# Review of a minibinder series against acyl carrier protein

The target is a bacterial acyl carrier protein, from the family that carries growing acyl chains during biosynthesis. Its site is mostly helical and combines leucines and aromatic residues with serines, several acidic side chains and some arginine.

Target sequence: METKFLEQFTELLEMEQPVKLNDIFREYENWDSLAYLSVISFVDEEYGIVIPREEFGKMKTVKDIIDYIAANS

Starting minibinder, 79 residues: SAIERELRQHHADLVRFAAERLGITDAEFYAVFSDDGGLERVLREKGAEGTEAGQELTAGAARLDELARAYVREDRRNQ

Predicted structure:
């Protein structure tokens, strides 16, 4: 799950380098409202999980997103 | 893909519209999507509730959401 998620997350955000678990995603140069929408839509479509905006606001790292998905699957 | 290009174009257009017509900064525009109730709060703070410009922002935000979901579905079909 983590390896596949990292590959998909890298592709979704069009990152030049593979994303890593400890990356702070808001620090990516291309992070904006479009990136946010893409991530939320991806998690909903791929995992059937709607991350509440309040909960997403607490997340810092890519691993935080993965941990949320695992806890709510 | 055509959907991805439309999504990026609409996003850029809406950010510009929000800044020029409503004085909404990039940070505030992000809040439109990322905070629960963020759209309503930003419109209230700018005095745009019920205005034509506020209605246009609301419709544009809904369109962005639709395009983002369509883009993700397109990507999934191609894998």
């Amino acid at each position: 799950m983590e390896t596949k998620f990292l590959e998909q997350f890298t592709e979704l955000l069009e990152m030049e380098q593979p994303v890593k678990l400890n990356d702070i995603f808001r620090e990516y140069e291309n992070w904006d409202s479009l990136a946010y929408l893409s991530v939320i839509s991806f998690v909903d479509e791929e995992y059937g999980i709607v991350i509440p905006r309040e909960e997403f606001g607490k997340m810092k790292t890519v691993k935080d997103i993965i941990d949320y998905i695992a806890a709510n699957s | 893909s055509a959907i991805e290009r439309e999504l990026r174009q609409h996003h850029a257009d809406l950010v510009r519209f929000a800044a020029e017509r409503l004085g909404i900064t990039d940070a505030e525009f992000y809040a439109v999507f990322s905070d629960d109730g963020g759209l309503e709060r930003v419109l209230r703070e700018k005095g745009a509730e019920g205005t034509e410009a506020g209605q246009e922002l609301t419709a544009g935000a809904a369109r962005l959401d639709e395009l983002a979901r369509a883009y993700v579905r397109e990507d999934r079909r191609n894998q």

All structures and all shifts in binding described here are computed, and none has been checked by experiment. Each trial changes binder residues in the current lead, which at first is the starting design.

Trial 1. Following His11 to Tyr and Tyr30 to Trp, the binder is predicted to bind far more weakly. In the current lead, His11 on helix 1 hydrogen-bonds to target Ser33 and the Leu34 backbone, while Tyr30 on helix 2 rests against target Asp32, Ser33 and Tyr36. Larger rings may not fit here, but the variant has no reliable modelled placement to show this.

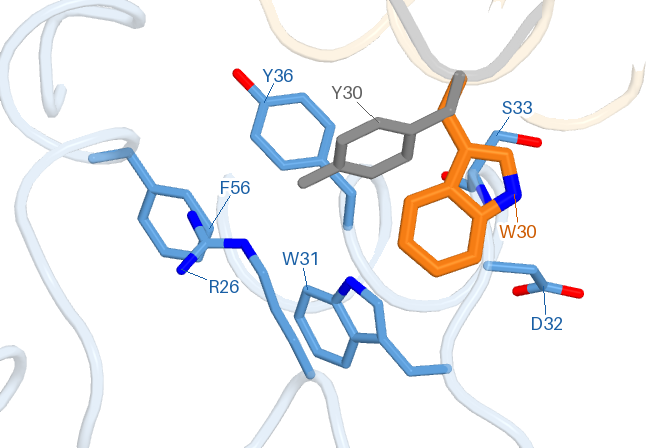
Tyr30 to Trp, overlaid on the earlier pose near target Asp32, Ser33 and Tyr36, with the old side chain gray, the new one orange and target residues blue. Dashes in these pictures mark polar contacts in a single prediction; a bond that most other predictions lack is treated as absent in the text.

Trial 2. Computed affinity following His11 to Lys, Phe33 to Met, Asp75 to His and Arg76 to Asn turns out far lower. Besides removing the His11 ring, this replaces Phe33, which covers target Ser33, Tyr36 and Leu37 from helix 2, and Arg76, which forms a salt bridge from helix 4 to target Glu46. Asp75 has no stable contact to lose. The new pose is uncertain, and no single change can be blamed.

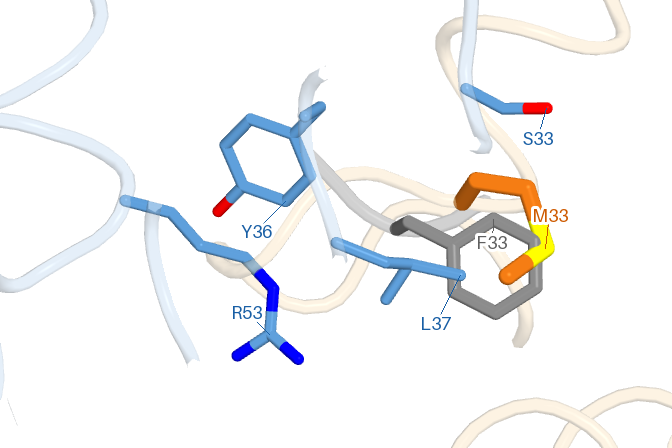
Phe33 to Met, overlaid on the earlier pose near target Ser33, Tyr36 and Leu37.

Trial 3. With Asp35 to Gln and Val72 to Leu, the binder is expected to bind less tightly. On helix 4, Leu72 keeps valine's contacts with target Ser41 and Glu45 but loses Phe42, and loop residue 35 remains marginal. The binder shifts, gaining hydrogen bonds to target Arg26 but losing helix 1 contacts with target Glu14 and Leu34. The longer leucine may contribute to that displacement.

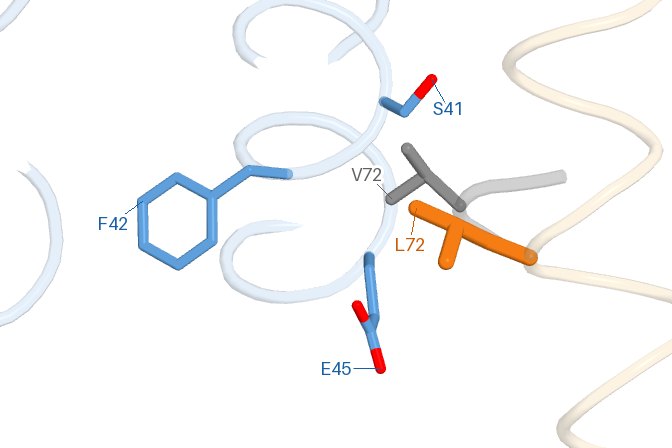
Val72 to Leu near target Ser41, Phe42 and Glu45, with the old binder overlaid on the new pose.

Trial 4. Judged against the current lead, Glu4 to Lys, Phe33 to Asp, Leu64 to Pro and Arg76 to Lys confer greatly diminished predicted binding. No dependable pose emerges. Phe33 and Leu64 both contact target Leu37 in the current lead, so a charge on that nonpolar surface and a proline within helix 4 are plausible causes.

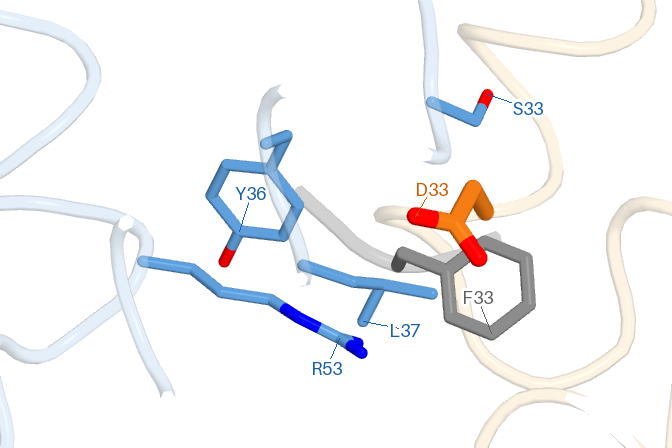
Phe33 to Asp beside target Ser33, Tyr36 and Leu37.

Trial 5. One would expect the variant with Phe29 to Tyr, Ser34 to Leu, Asp35 to Ala and Arg76 to Lys to bind far more weakly. Before the changes, Phe29 meets target Ser33 and Ser34 meets target Tyr36. Added bulk could crowd this face of helix 2, and lysine may reach target Glu46 less well, but the complex is too uncertain to tell.

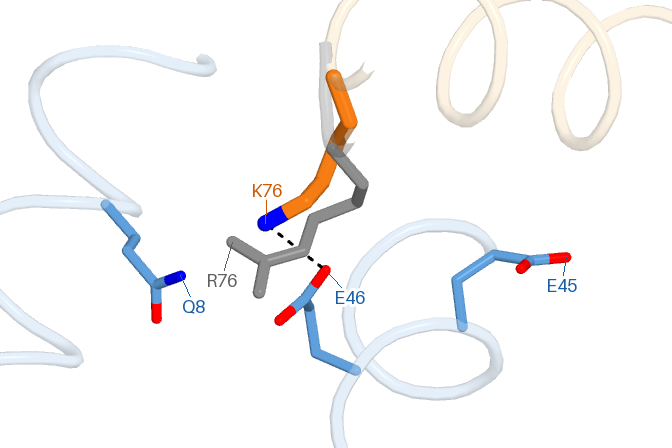
Arg76 to Lys beside target Gln8, Glu45 and Glu46.

Trial 6. The modelled affinity conferred by Leu7 to Tyr, Phe29 to Leu, Arg73 to Lys and Arg76 to Asp trails that of the current lead by a wide margin. The original residues contact target Leu34, Ser33, Glu45 and Glu46, respectively. The variant cannot be placed reliably, though repulsion between Asp76 and the target glutamates is a reasonable suspect.

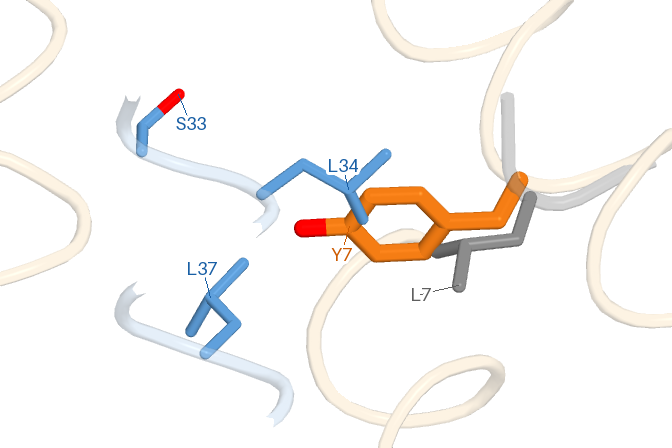
Leu7 to Tyr, overlaid on the earlier pose near target Ser33, Leu34 and Leu37.

Trial 7. Following Phe33 to Leu and Arg76 to Trp, the binder is predicted to bind about as strongly as before. Leu33 retains target Ser33 and Leu37 but loses Tyr36. Trp76 trades the salt bridge for packing against target Gln8, Glu11, Leu12 and Phe42, while binder Arg77 takes over the pairing with target Glu46. Gains and losses may cancel, and the starting design remains the current lead.

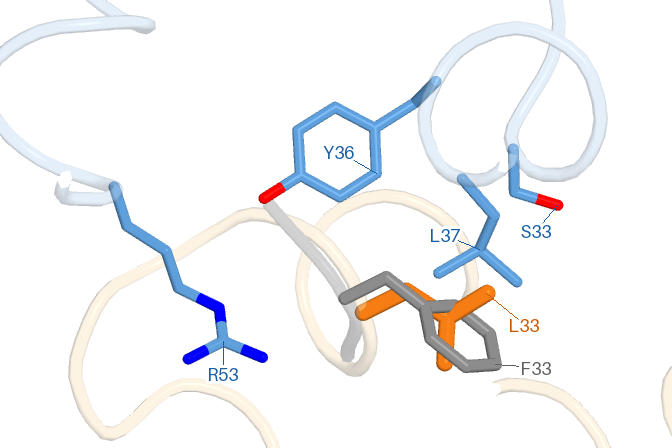
Phe33 to Leu beside target Ser33, Tyr36 and Leu37.

Trial 8. Computed affinity following His11 to Ser and Arg76 to Val turns out much lower. There is no trustworthy pose, but serine is probably too short to reproduce histidine's contacts with target Ser33 and Leu34. Valine offers neither arginine's charge nor tryptophan's broad surface.

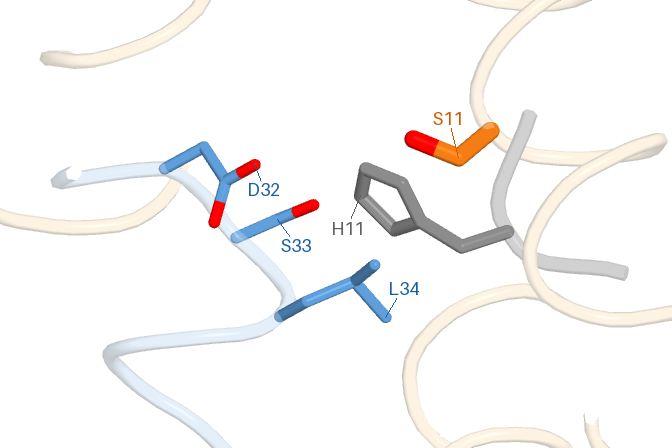
His11 to Ser beside target Asp32, Ser33 and Leu34.

Trial 9. With Leu7 to Tyr, Arg8 to Asn, His11 to Glu and Arg76 to His, the binder is expected to bind far less tightly. The arginines that pair with target Glu14 and Glu46 are both gone, and Glu11 would bring negative charge near target Asp32. A poorer charge match is plausible, although the variant's position is unresolved.

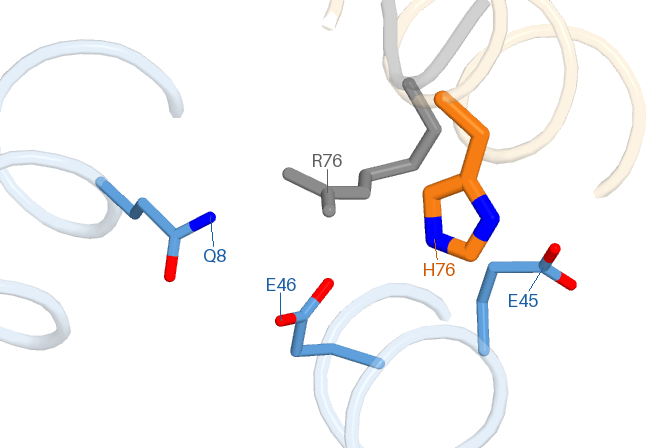
Arg76 to His, overlaid on the earlier pose near target Gln8, Glu45 and Glu46.

Trial 10. Judged against the current lead, Asp65 to Thr confers greatly improved predicted binding. This helix 4 position only grazes target Leu37 with either residue, so direct contact does not explain the gain. Removing a carboxylate beside a nonpolar patch on an acidic target may help. Salt bridges also appear from binder Asp36 to target Arg53 and from binder Arg69 to target Glu45. This variant becomes the current lead.

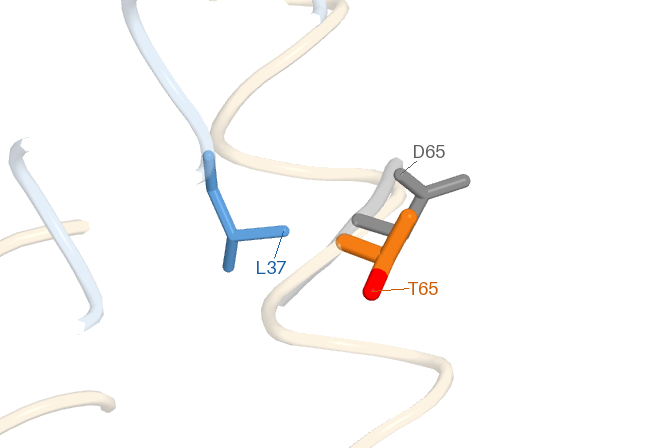
Asp65 to Thr beside target Leu37.

Trial 11. One would expect the variant with His11 to Tyr and Asp36 to Trp to bind far more weakly than the current lead. It gives up the loop's salt bridge to target Arg53 and the histidine that hydrogen-bonds to target Ser33. Either loss could matter, and no credible pose separates them.

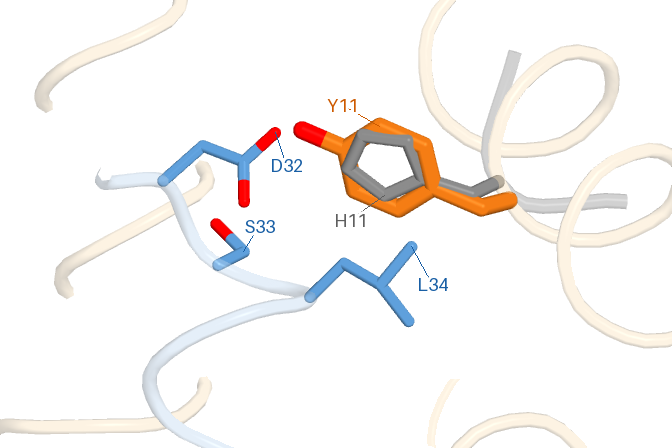
His11 to Tyr beside target Asp32, Ser33 and Leu34.

Trial 12. The predicted affinity conferred by Phe29 to Tyr, Tyr30 to Trp, Phe33 to Val and Thr65 to Val falls far below that of the current lead. The three original rings lie along the target stretch from Trp31 to Leu37, with Tyr30 hydrogen-bonded to target Trp31. Reshaping them together may spoil the fit. The new contacts are uncertain, and Val65 cannot be judged separately.

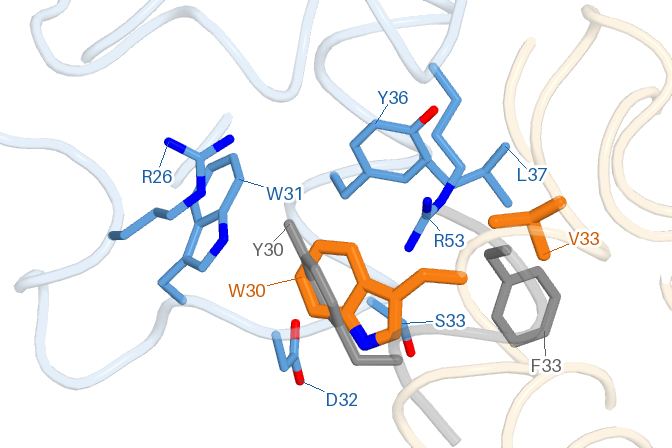
Tyr30 to Trp and Phe33 to Val beside target Trp31, Ser33, Tyr36 and Leu37.

Trial 13. Following Arg69 to Lys, the binder is predicted to bind about as strongly as before. Arginine on helix 4 pairs with target Asp44 and Glu45, whereas lysine only brushes target Ser41. Those salt bridges therefore seem to add little, perhaps because water competes for the charges. The current lead keeps Arg69.

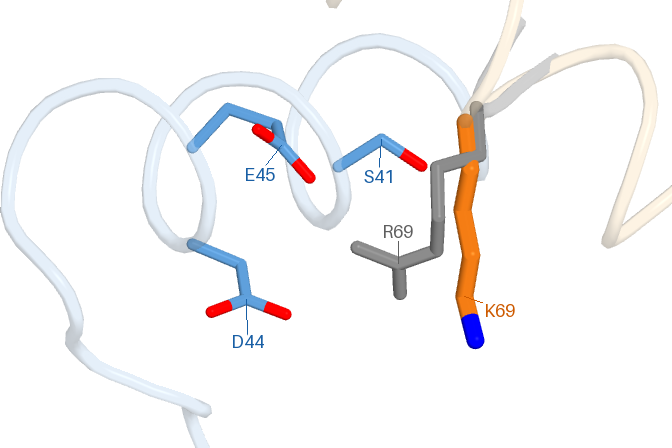
Arg69 to Lys beside target Ser41, Asp44 and Glu45.

Trial 14. Computed affinity following Asp75 to Glu turns out essentially unchanged. Both side chains put a negative charge from helix 4 near target Glu11, so the extra length presumably leaves any repulsion in place. The change is not kept.

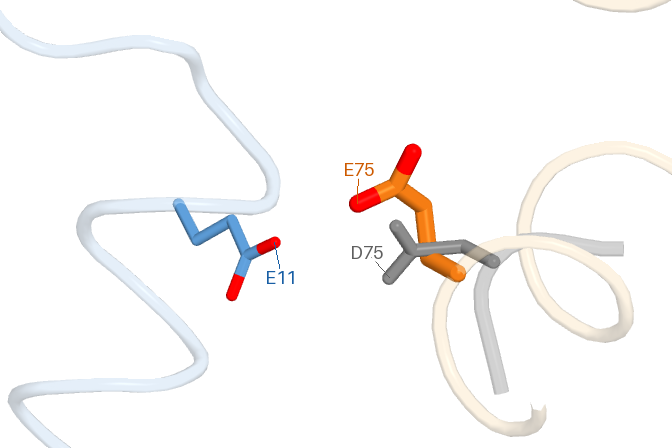
Asp75 to Glu beside target Glu11.

Trial 15. With Leu7 to Ala and Asp35 to Glu, the binder is expected to bind more tightly. Ala7 still meets target Leu34, and residue 35 still only skims target Arg53. Elsewhere, binder His11 gains contact with target Asp32, and binder Tyr71 settles against target Leu12 and hydrogen-bonds to its backbone. The smaller residue 7 may allow closer seating, though neither change is tested alone. Both enter the current lead.

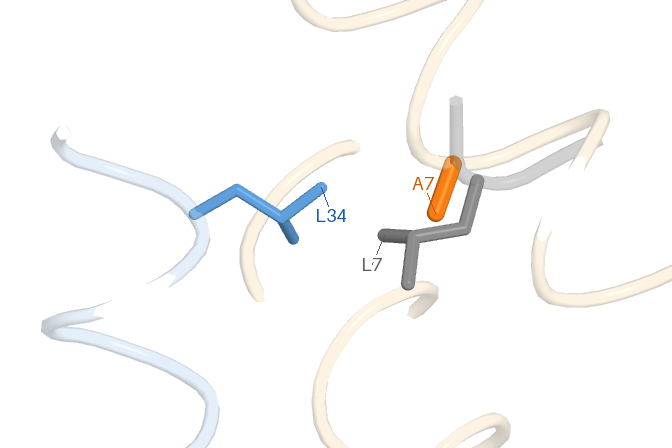
Leu7 to Ala beside target Leu34.

Trial 16. Judged against the current lead, Ile3 to Arg, Ala7 to Ile, Glu74 to Ser and Asp75 to Leu confer diminished modelled binding. Leu75 replaces a charge conflict with packing against target Glu11 and Leu12, and Arg76 gains polar bonds to target Glu45. However, binder His11, Val72 and Arg76 lose contact with target Asp32, Ser38 and Phe42, respectively. Renewed bulk at position 7, against target Leu34, may be responsible. Residues 3 and 74 make no lasting contact in either design.

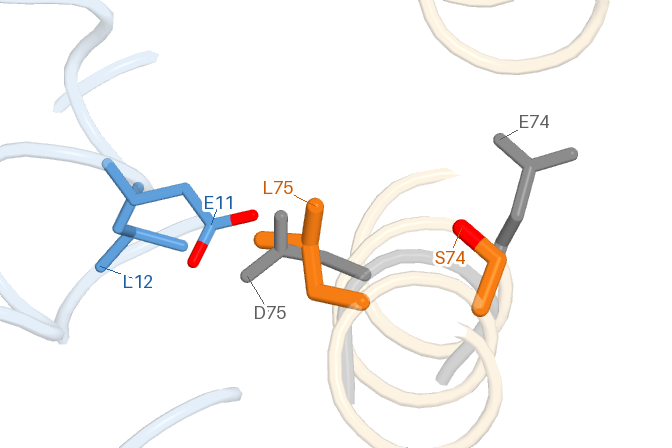
Asp75 to Leu and Glu74 to Ser, shown with target Glu11 and Leu12.

Trial 17. One would expect the variant with Ala7 to Ser, Phe29 to Leu, Glu35 to Lys and Arg76 to Met to bind far more weakly. Ser7 and Leu29 largely lose hold of target Leu34 and Ser33. Met76 lies against target Gln8, Phe42 and Glu46 but cannot form arginine's salt bridge, and binder Tyr30 loses its packing against target Trp31. These losses apparently outweigh the gains, including a salt bridge from Lys35 to target Asp44.

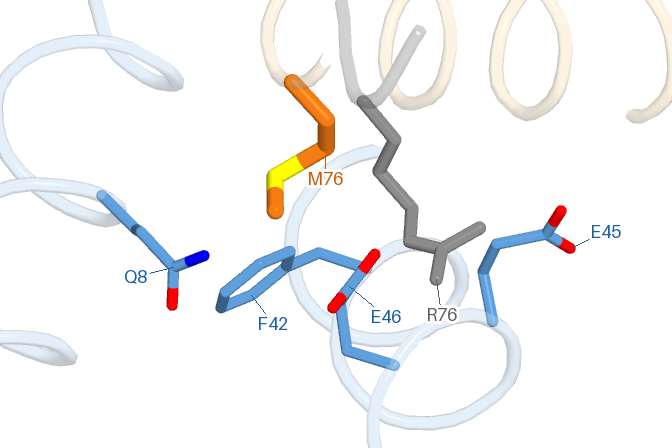
Arg76 to Met beside target Gln8, Phe42, Glu45 and Glu46.

Trial 18. The predicted affinity conferred by Glu4 to Leu, Gly60 to Asn, Thr65 to Ile and Asp75 to Tyr exceeds that of the current lead. Leu4 rests against target Glu14, where glutamate faced a like charge, and Ile65 turns a glancing contact with target Leu37 into packing. Tyr75 replaces another charge conflict with a hydrogen bond to target Glu11 and also covers target Gln8, Leu12 and Phe42. Residue 60 stays off the interface. Less repulsion and more packing probably both help, but the credit cannot be divided. All four changes are carried forward.

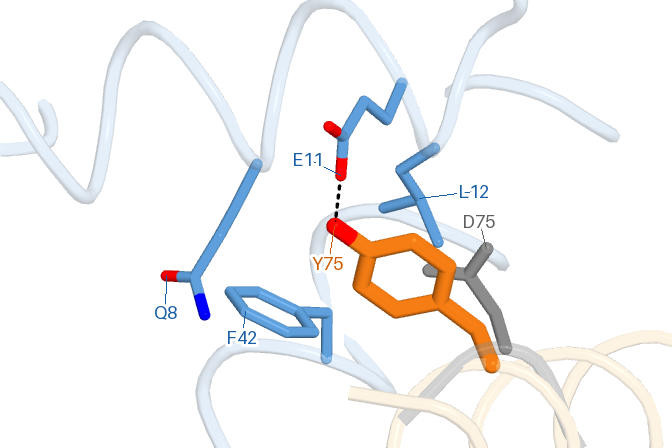
Asp75 to Tyr beside target Gln8, Glu11, Leu12 and Phe42.

Trial 19. Following Ser34 to Thr, the binder is predicted to bind about as strongly as before. Either residue touches target Tyr36. Binder Phe29 and Tyr30 lose packing against target Ser33 and Tyr36, respectively, apparently at little net cost. Ser34 is retained.

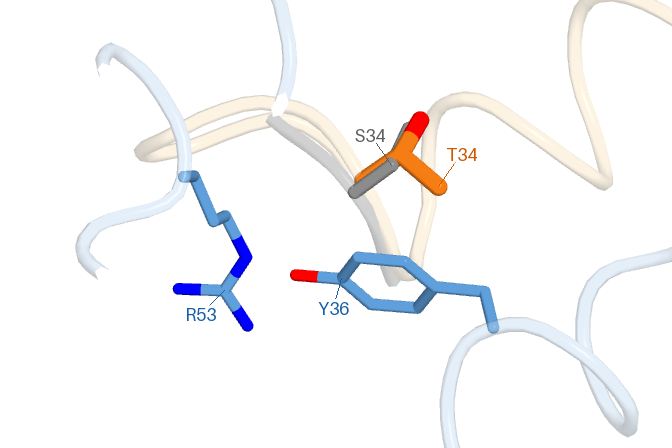
Ser34 to Thr beside target Tyr36 and Arg53.

The best design overall comes from trial 18. It carries Glu4 to Leu, Leu7 to Ala, Asp35 to Glu, Gly60 to Asn, Asp65 to Ile and Asp75 to Tyr. Its interface is modelled with confidence, and it is predicted to bind far better than the start.

Final sequence: SAILREARQHHADLVRFAAERLGITDAEFYAVFSEDGGLERVLREKGAEGTEAGQELTANAARLIELARAYVREYRRNQ

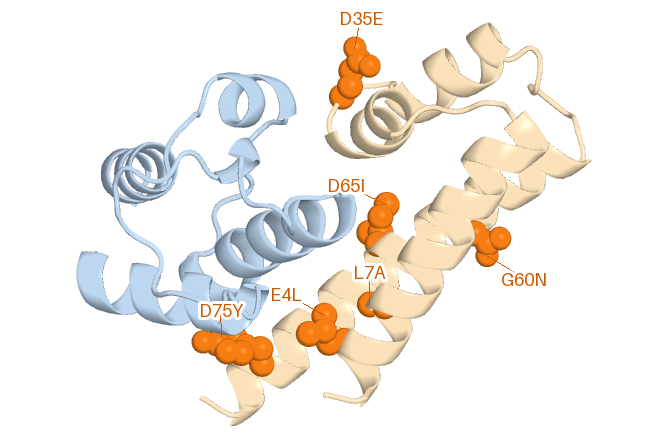
The final complex, with the target pale blue, the binder pale orange and side chains that differ from the start as orange spheres.

The predictions favor a binder that surrounds the target stretch from Trp31 to Leu37 with a hydrogen-bonding His11, aromatic residues at 29, 30 and 33, and nonpolar Leu64 and Ala68. Leucine at 33 is tolerated in one combination. The clearest single lesson is to avoid aspartate at binder position 65, beside target Leu37: threonine alone gives a large predicted gain, and isoleucine features in the best design. With less certainty, the predictions favor compact nonpolar residues at binder positions 7 and 72.

Near target Glu14 and Glu11, the favored design has uncharged Leu4 and Tyr75 in place of acids. It keeps salt bridges from binder Arg8, Asp36 and Arg76 to target Glu14, Arg53 and Glu46, respectively, while those of binder Arg69 appear dispensable. The predictions argue against acids at binder positions 33 and 76, proline in helix 4 and any replacement of His11 tried here, although each of these is seen only alongside other changes.